# Mutating a minibinder against chorismate mutase

The target was a chorismate mutase from the Terrabacteria group, an enzyme that converts chorismate to prephenate in aromatic amino acid biosynthesis. The site lay along its helices and adjoining loops, with small and hydrophobic side chains flanked by charged ones.

Target sequence: METVKAFRGATTVDANTREAILAATRELLTEMIARNKIDPRRVISVFFTATPDLNAAFPAEAARQLGYNDWALLDSVEMAVPGSLPRCIRVLIHAYHGGPGQEVQHVYLREAKTLRPDRVAARD

Starting binder, 65 residues: GAEEIVREGLRRIREIEDDQAAMRALVELHTWGYENITDPAERERVAADFRQLHAEFDERLARKQ

A model of the two together, with the target as the first chain:
Amino acid sequence: METVKAFRGATTVDANTREAILAATRELLTEMIARNKIDPRRVISVFFTATPDLNAAFPAEAARQLGYNDWALLDSVEMAVPGSLPRCIRVLIHAYHGGPGQEVQHVYLREAKTLRPDRVAARD
Amino acid sequence: GAEEIVREGLRRIREIEDDQAAMRALVELHTWGYENITDPAERERVAADFRQLHAEFDERLARKQ
Repeated sequence: METVKAFRGATTVDANTREAILAATRELLTEMIARNKIDPRRVISVFFTATPDLNAAFPAEAARQLGYNDWALLDSVEMAVPGSLPRCIRVLIHAYHGGPGQEVQHVYLREAKTLRPDRVAARD
Repeated sequence: GAEEIVREGLRRIREIEDDQAAMRALVELHTWGYENITDPAERERVAADFRQLHAEFDERLARKQ
């Protein structure tokens, strides 16, 4: 039985340029879809955040470049918490996804690998 | 084997002129690869092939600006 799942992802971008932002976002979306076997026609929503040092493009454009023109997309600015990871793009996908036993795989690429839940999870 | 299927798929994707159609096909092939290639060494070789084609499309998209 299919249920709604949430998929988290993050990556970093080498430079604040349109091409770098979009390439990194395409890479991240591709990995999130592929690793989780997400059916693009079953996607409900996709949210993107970018840290304030990334403003040369809307990350959501990467989804259109991949051909997902019917997705509900939203771009937002990530909070500028001091000491947080710079040039970071985060993605949250909600989609209908396979039944019991299919685990969600959150995807952390490039320098965002430091954000993986098992690396920053609460103690206990 | 599955590795040969991926390589043939990558070859065909390079020939698709419509960028969105090519990128959708690339994502579908990438998904198929995760489903059908479980050996770590084989997976790494295929991952390198995917990275190369993504880089080619990155350049192709940049040139159309």

The binder's second helix supplied most of the interface, from Gln20 to Glu35, while its third helix and tail reached target Thr30, Arg26 and Arg18. All structures and outcomes here were computed predictions, not laboratory measurements. Each binder mutant was made from, and compared with, the working design, meaning the best one so far.

## 1. p.Gln20Phe + p.Leu61Phe + p.Gln65Ser

Introducing these mutations was predicted to lower binding sharply. Binder Gln20 had hydrogen-bonded to target Asn69 and the backbone of target Arg64, which phenylalanine's side chain cannot do. Binder Leu61 had rested against target Arg26, and binder Gln65 had hydrogen-bonded to target Arg18. The mutant could not be placed reliably on the target, and the starting design stayed.

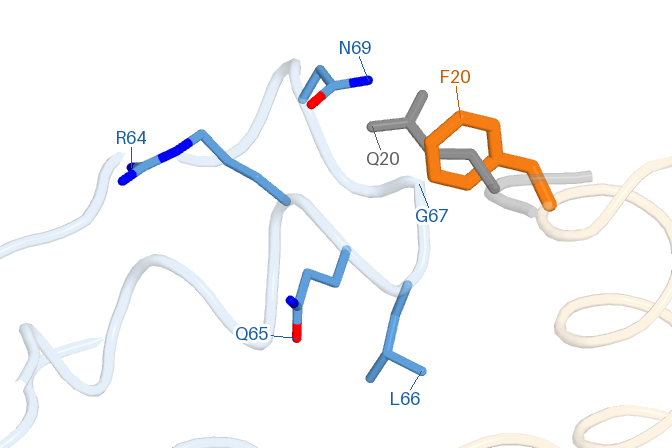
The p.Gln20Phe mutation, with the old side chain gray, the new one orange, and target residues including Arg64, Gly67 and Asn69 blue. Throughout, dashed lines are the polar contacts of just the one model drawn; the text counts only contacts that most of the models share.

## 2. p.Arg24Leu + p.Val27Ile + p.Tyr34Phe

Due to these mutations, the modelled interaction was severely undermined. Binder Tyr34 had hydrogen-bonded to target Glu31 and Arg35, and binder Arg24 to the backbone of target Gly67. Both lost polar groups, while isoleucine added bulk where binder Val27 had met target Thr30 and Ile33. No dependable complex emerged to show which mattered.

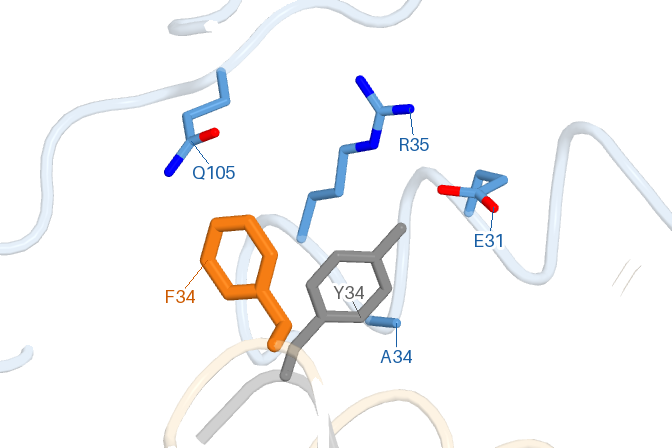
The p.Tyr34Phe mutation beside target Glu31, Ala34, Arg35 and Gln105.

## 3. p.Thr31Val + p.Gly33Ala

This pair greatly weakened predicted binding. Binder Thr31 had lain against target Ala34 and Lys37, whereas binder Gly33 had no lasting target contact. Valine replaced a hydroxyl with a methyl, and alanine added a methyl. The mutant's placement was uncertain, leaving the cost of such small changes unexplained.

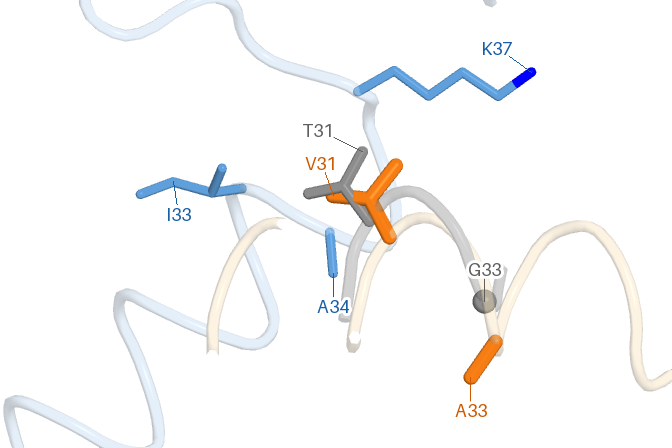
The p.Thr31Val + p.Gly33Ala pair with target Ile33, Ala34 and Lys37.

## 4. p.Tyr34Gln + p.His54Asn

Introducing this pair was expected to lower binding steeply. Binder Tyr34 had covered target Glu31, Ala34 and Arg35, and binder His54 had touched target Thr30. Glutamine could still hydrogen-bond but lacked the broad ring, a possible reason why no convincing complex formed.

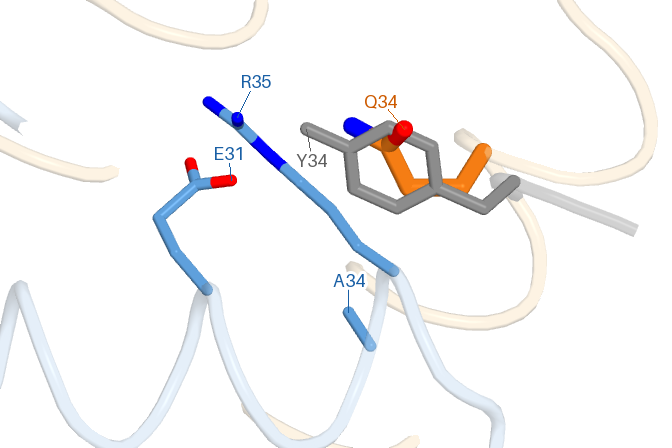
The p.Tyr34Gln mutation near target Glu31, Ala34 and Arg35.

## 5. p.Trp32Tyr + p.Ile37Val + p.His54Ser

Due to these mutations, the computed interaction was reinforced, and the mutant became the working design. Binder positions 32 and 37 made no persistent target contact before or after, and the short Ser54 gave up target Thr30. Binder Met23 gained packing against target Gln65, but binder Thr31 lost target Lys37, and binder Tyr34 lost its hydrogen bonds. These contacts did not explain the gain; the smaller side chains may have altered how the binder's own helices settled.

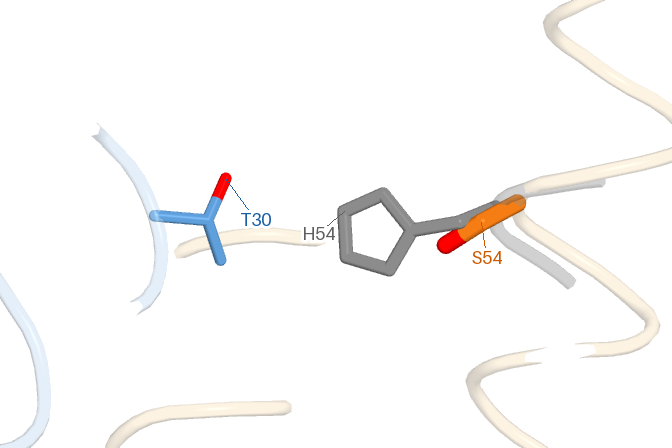
The p.His54Ser mutation beside target Thr30.

## 6. p.Gln20Trp + p.Val27Ile + p.Asp58Thr

These mutations drastically weakened predicted binding. Binder Asp58, on the third helix, had formed a salt bridge with target Arg26, which neutral threonine could not preserve. Tryptophan also replaced the compact amide of binder Gln20, and position 27 grew. Any of these might explain why the mutant found no reliable position.

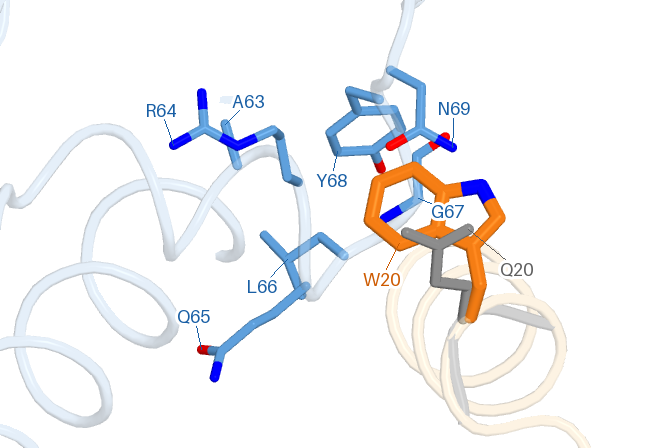
The p.Gln20Trp mutation, overlaid on the earlier pose, near target Arg64, Gly67 and Asn69.

## 7. p.Gln20Tyr + p.Tyr34Glu

Introducing this pair was predicted to lower binding greatly, and the bound arrangement became uncertain. Tyrosine put a bulky ring where binder Gln20 had fitted against the target loop at Gly67. Glutamate removed the ring that binder Tyr34 had laid on target Ala34 and Arg35, and might have been repelled by target Glu31.

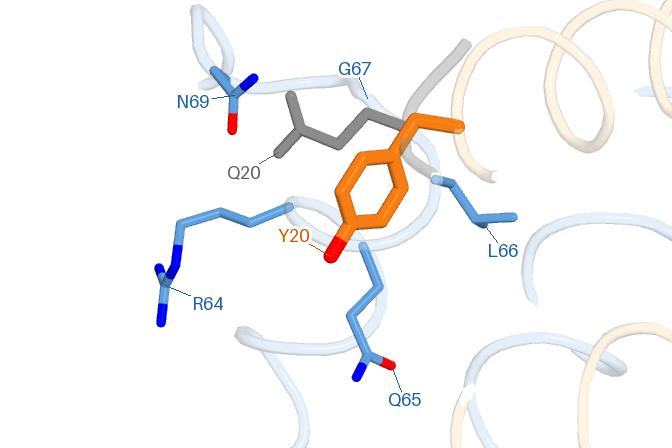
The p.Gln20Tyr mutation with target Arg64, Gly67 and Asn69.

## 8. p.Thr31Ile + p.Asp58Trp + p.Leu61Gln

Due to these mutations, the modelled interaction was badly undermined. Binder Asp58 and Leu61 had offered target Arg26 an opposite charge and a hydrophobic surface, suiting arginine's charged tip and aliphatic stem. Both features disappeared, and binder position 31 grew beside target Ala34. Without a trustworthy complex, their shares remained unknown.

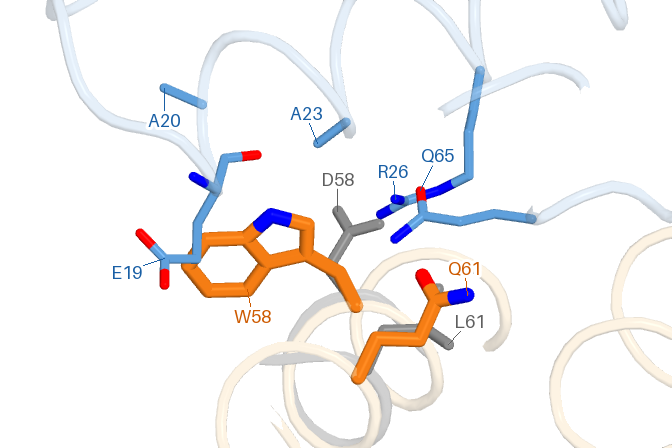
The p.Asp58Trp + p.Leu61Gln pair, overlaid on the earlier pose, near target Glu19, Ala23 and Arg26.

## 9. p.Asp19Pro + p.Met23Glu + p.Leu61Lys

This combination strongly weakened computed binding and left no well-defined complex. Binder Met23 had nestled against target Gln65 and Leu66, where burying a charge would probably be costly. Binder Lys61 risked repelling target Arg26. Binder Asp19 had only grazed target Gln65, though proline could have affected the helix itself.

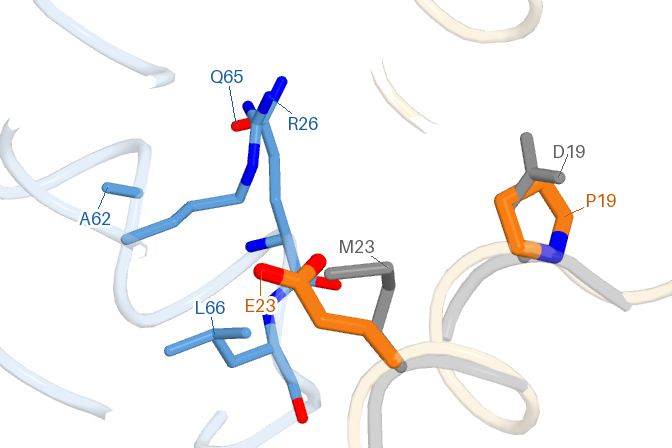
The p.Asp19Pro + p.Met23Glu pair, overlaid on the earlier pose, near target Gln65 and Leu66.

## 10. p.Gln20Arg + p.Arg24Phe + p.Asp58Tyr

Introducing these mutations was expected to lower binding sharply. Binder Gln20 and Arg24 had both leaned on target Gly67, whose lack of a side chain leaves the backbone accessible. Their replacements may have fitted that loop poorly, and binder Tyr58 lacked the charge to pair with target Arg26. No reliable placement was found.

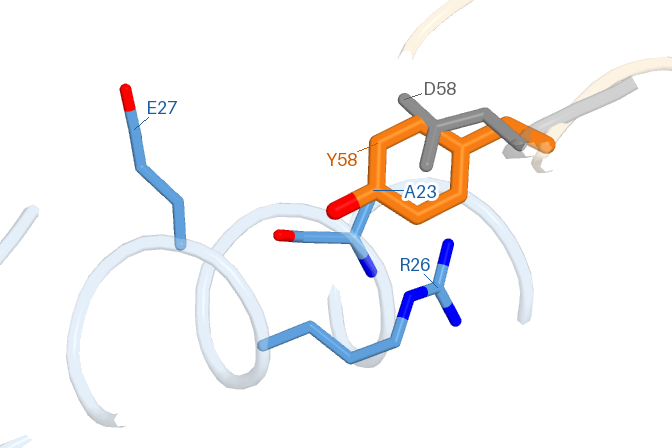
The p.Asp58Tyr mutation, overlaid on the earlier pose, near target Ala23, Arg26 and Glu27.

## 11. p.Tyr34Val + p.Asp58Leu + p.Leu61Phe

Due to these mutations, the predicted interaction was heavily undermined. Valine offered less surface than binder Tyr34 had presented to target Ala34 and Arg35, while binder positions 58 and 61 became wholly nonpolar beside target Arg26. The new contacts were uncertain, but hydrophobicity seemed a poor substitute for charge pairing.

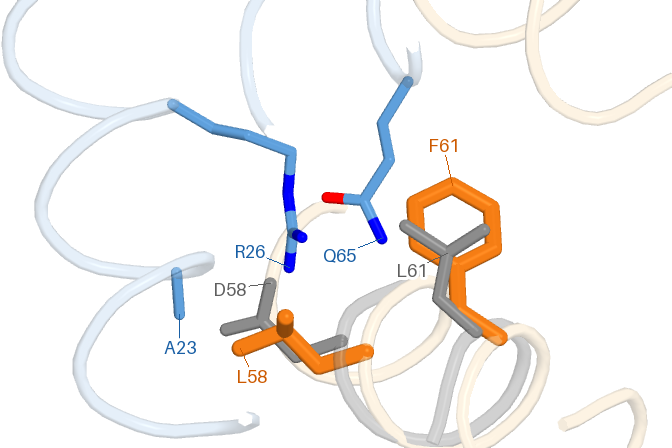
The p.Asp58Leu + p.Leu61Phe pair, overlaid on the earlier pose, near target Ala23 and Arg26.

## 12. p.His30Arg + p.Ala47Lys

This pair improved predicted binding and was carried forward. Binder His30 had hydrogen-bonded to target Glu31; arginine formed salt bridges with target Glu31 and Asp124 and lay against target Thr30 and Ala34. Binder Lys47 also paired with target Asp124, where alanine had made no consistent contact. Together these attractions plausibly outweighed the new arginine's closeness to the like-charged target Arg35. Elsewhere, binder Thr31 regained target Lys37, while binder Tyr34 lost its packing against target Ala34 and Arg35.

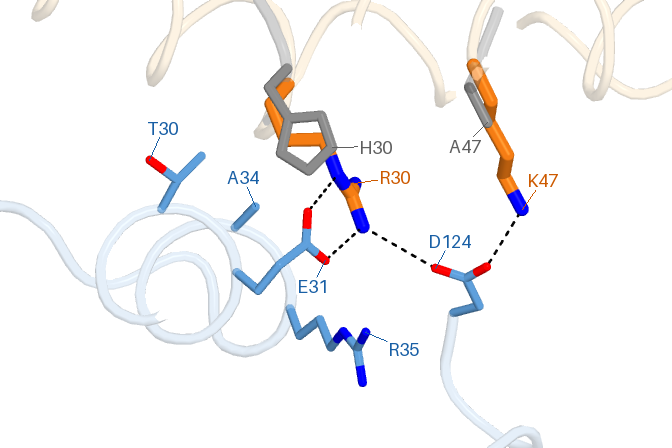
The p.His30Arg + p.Ala47Lys pair with target Thr30, Glu31, Arg35 and Asp124.

## 13. p.Arg30Gln + p.Glu35Trp + p.Gln65Asn

Introducing these mutations was predicted to raise binding, and they entered the working design. Binder Gln30 still touched target Thr30, shedding both arginine's salt bridges and its possible repulsion. Binder position 35 traded a salt bridge with target Lys37 for packing against target Arg35 and Lys37 and a hydrogen bond to the backbone of target Ala34. Tryptophan suited that spot, having a flat face for long side chains and an NH donor.

Binder Asn65 kept the hydrogen bond to target Arg18 and added target Glu19. Binder Tyr34 returned to target Arg35 and hydrogen-bonded to target Gln105 and, through its own backbone, target Arg123. No single mutation could be credited.

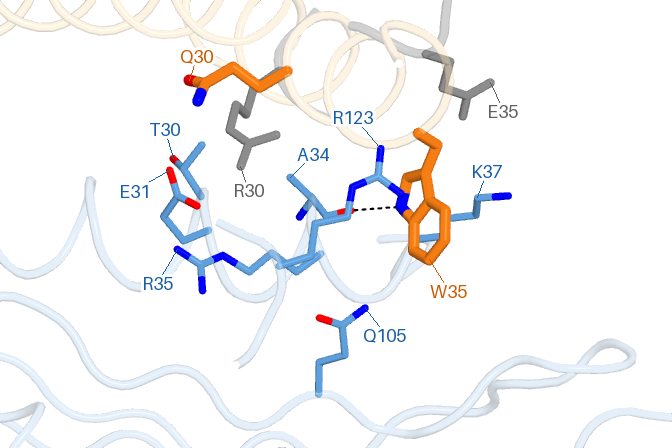
The p.Arg30Gln + p.Glu35Trp pair with target Thr30, Ala34, Arg35 and Lys37.

## 14. p.Gln20Glu + p.Arg43Met + p.Ala62Leu

Due to these mutations, the computed interaction was severely undermined. Binder Glu20 still touched target Gly67 but lost the hydrogen bonds to target Arg64 and Asn69, plausibly because glutamate has glutamine's shape without its donor group. Binder Met43 removed a like charge near target Arg123, and binder Leu62 pressed on target Glu19, which alanine had only brushed. Elsewhere, binder Tyr34 switched its hydrogen bond from target Gln105 to target Glu31, and binder Gln30 and Trp35 lost target Thr30 and Arg35, respectively.

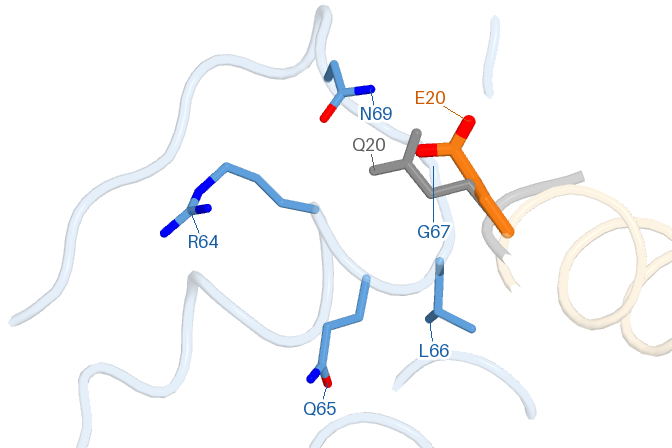
The p.Gln20Glu mutation beside target Arg64, Gly67 and Asn69.

## 15. p.Tyr34Met + p.Arg43Val + p.Asp58Arg

These mutations greatly weakened modelled binding, leaving no credible complex. Methionine lacked the ring and hydroxyl of binder Tyr34, which had engaged target Arg35, Gln105 and Arg123. Binder Arg58 probably turned attraction to target Arg26 into repulsion. Any relief from removing binder Arg43 near target Arg123 was insufficient.

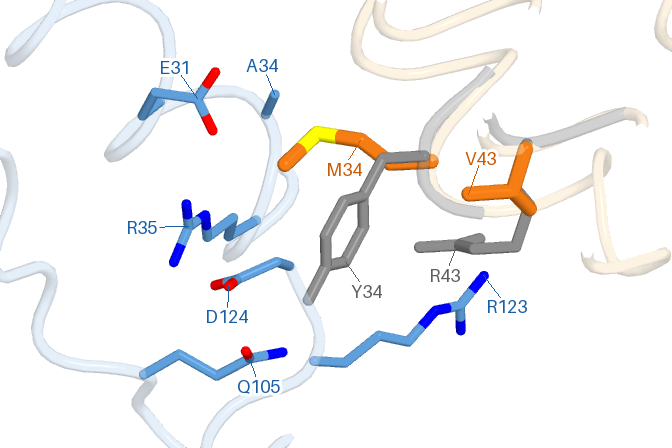
The p.Tyr34Met + p.Arg43Val pair, overlaid on the earlier pose, near target Arg35, Gln105 and Arg123.

## 16. p.Gln20His + p.Thr31Phe + p.Trp35Tyr

Introducing these mutations was expected to lower binding steeply. Histidine may not have matched the hydrogen-bonding geometry of binder Gln20, phenylalanine may have crowded target Ala34 and Lys37, and tyrosine offered target Arg35 a smaller face than tryptophan. The mutant's position was too uncertain to check these ideas, and it was set aside.

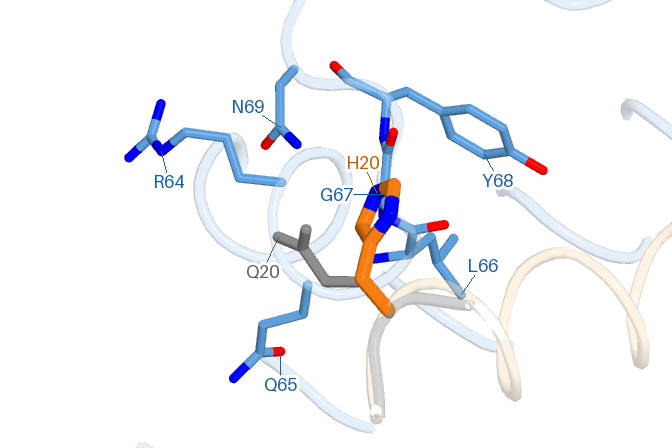
The p.Gln20His mutation, overlaid on the earlier pose, near target Arg64, Gly67 and Asn69.

## The resulting design and the target's preferences

Mutant 13 was the best overall, with far better predicted binding than the start. It carried p.His30Gln + p.Trp32Tyr + p.Glu35Trp + p.Ile37Val + p.Ala47Lys + p.His54Ser + p.Gln65Asn.

Final sequence: GAEEIVREGLRRIREIEDDQAAMRALVELQTYGYWNVTDPAERERVKADFRQLSAEFDERLARKN

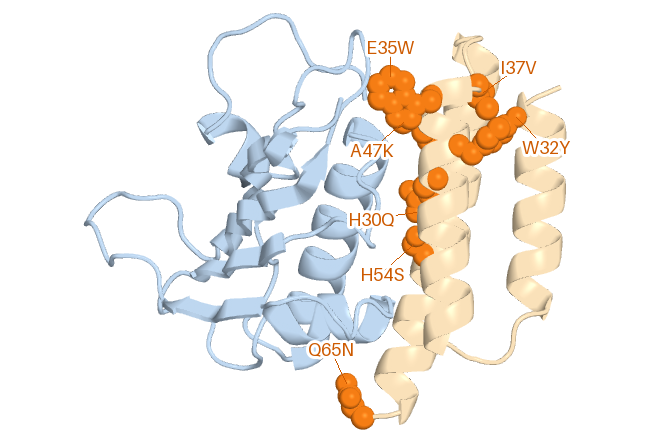
The whole final complex, with the target pale blue, the binder pale orange and side chains differing from the start as orange spheres.

The predictions favored a binder with glutamine at position 20 to hydrogen-bond with target Arg64 and Asn69, and aspartate at 58 with leucine at 61 to hold target Arg26. In the middle, they favored hydrophobic binder Met23 against target Leu66, and compact binder Val27 and Thr31 against the target helix. Aromatic binder Tyr34 and Trp35 suited the long, basic side chains around target Arg35, and a small amide at binder position 65 suited target Arg18 and Glu19. Binder position 30 accepted arginine or glutamine, and position 54 needed no target contact.

The predictions disfavored mutants that put rings or charges at binder position 20, removed the acid at 58, replaced Tyr34 or Leu61, or enlarged positions 27 and 31. Because every mutation came with others, these preferences remained inferences, firmest at binder positions 20, 34 and 58, where chemically varied replacements all accompanied large predicted losses.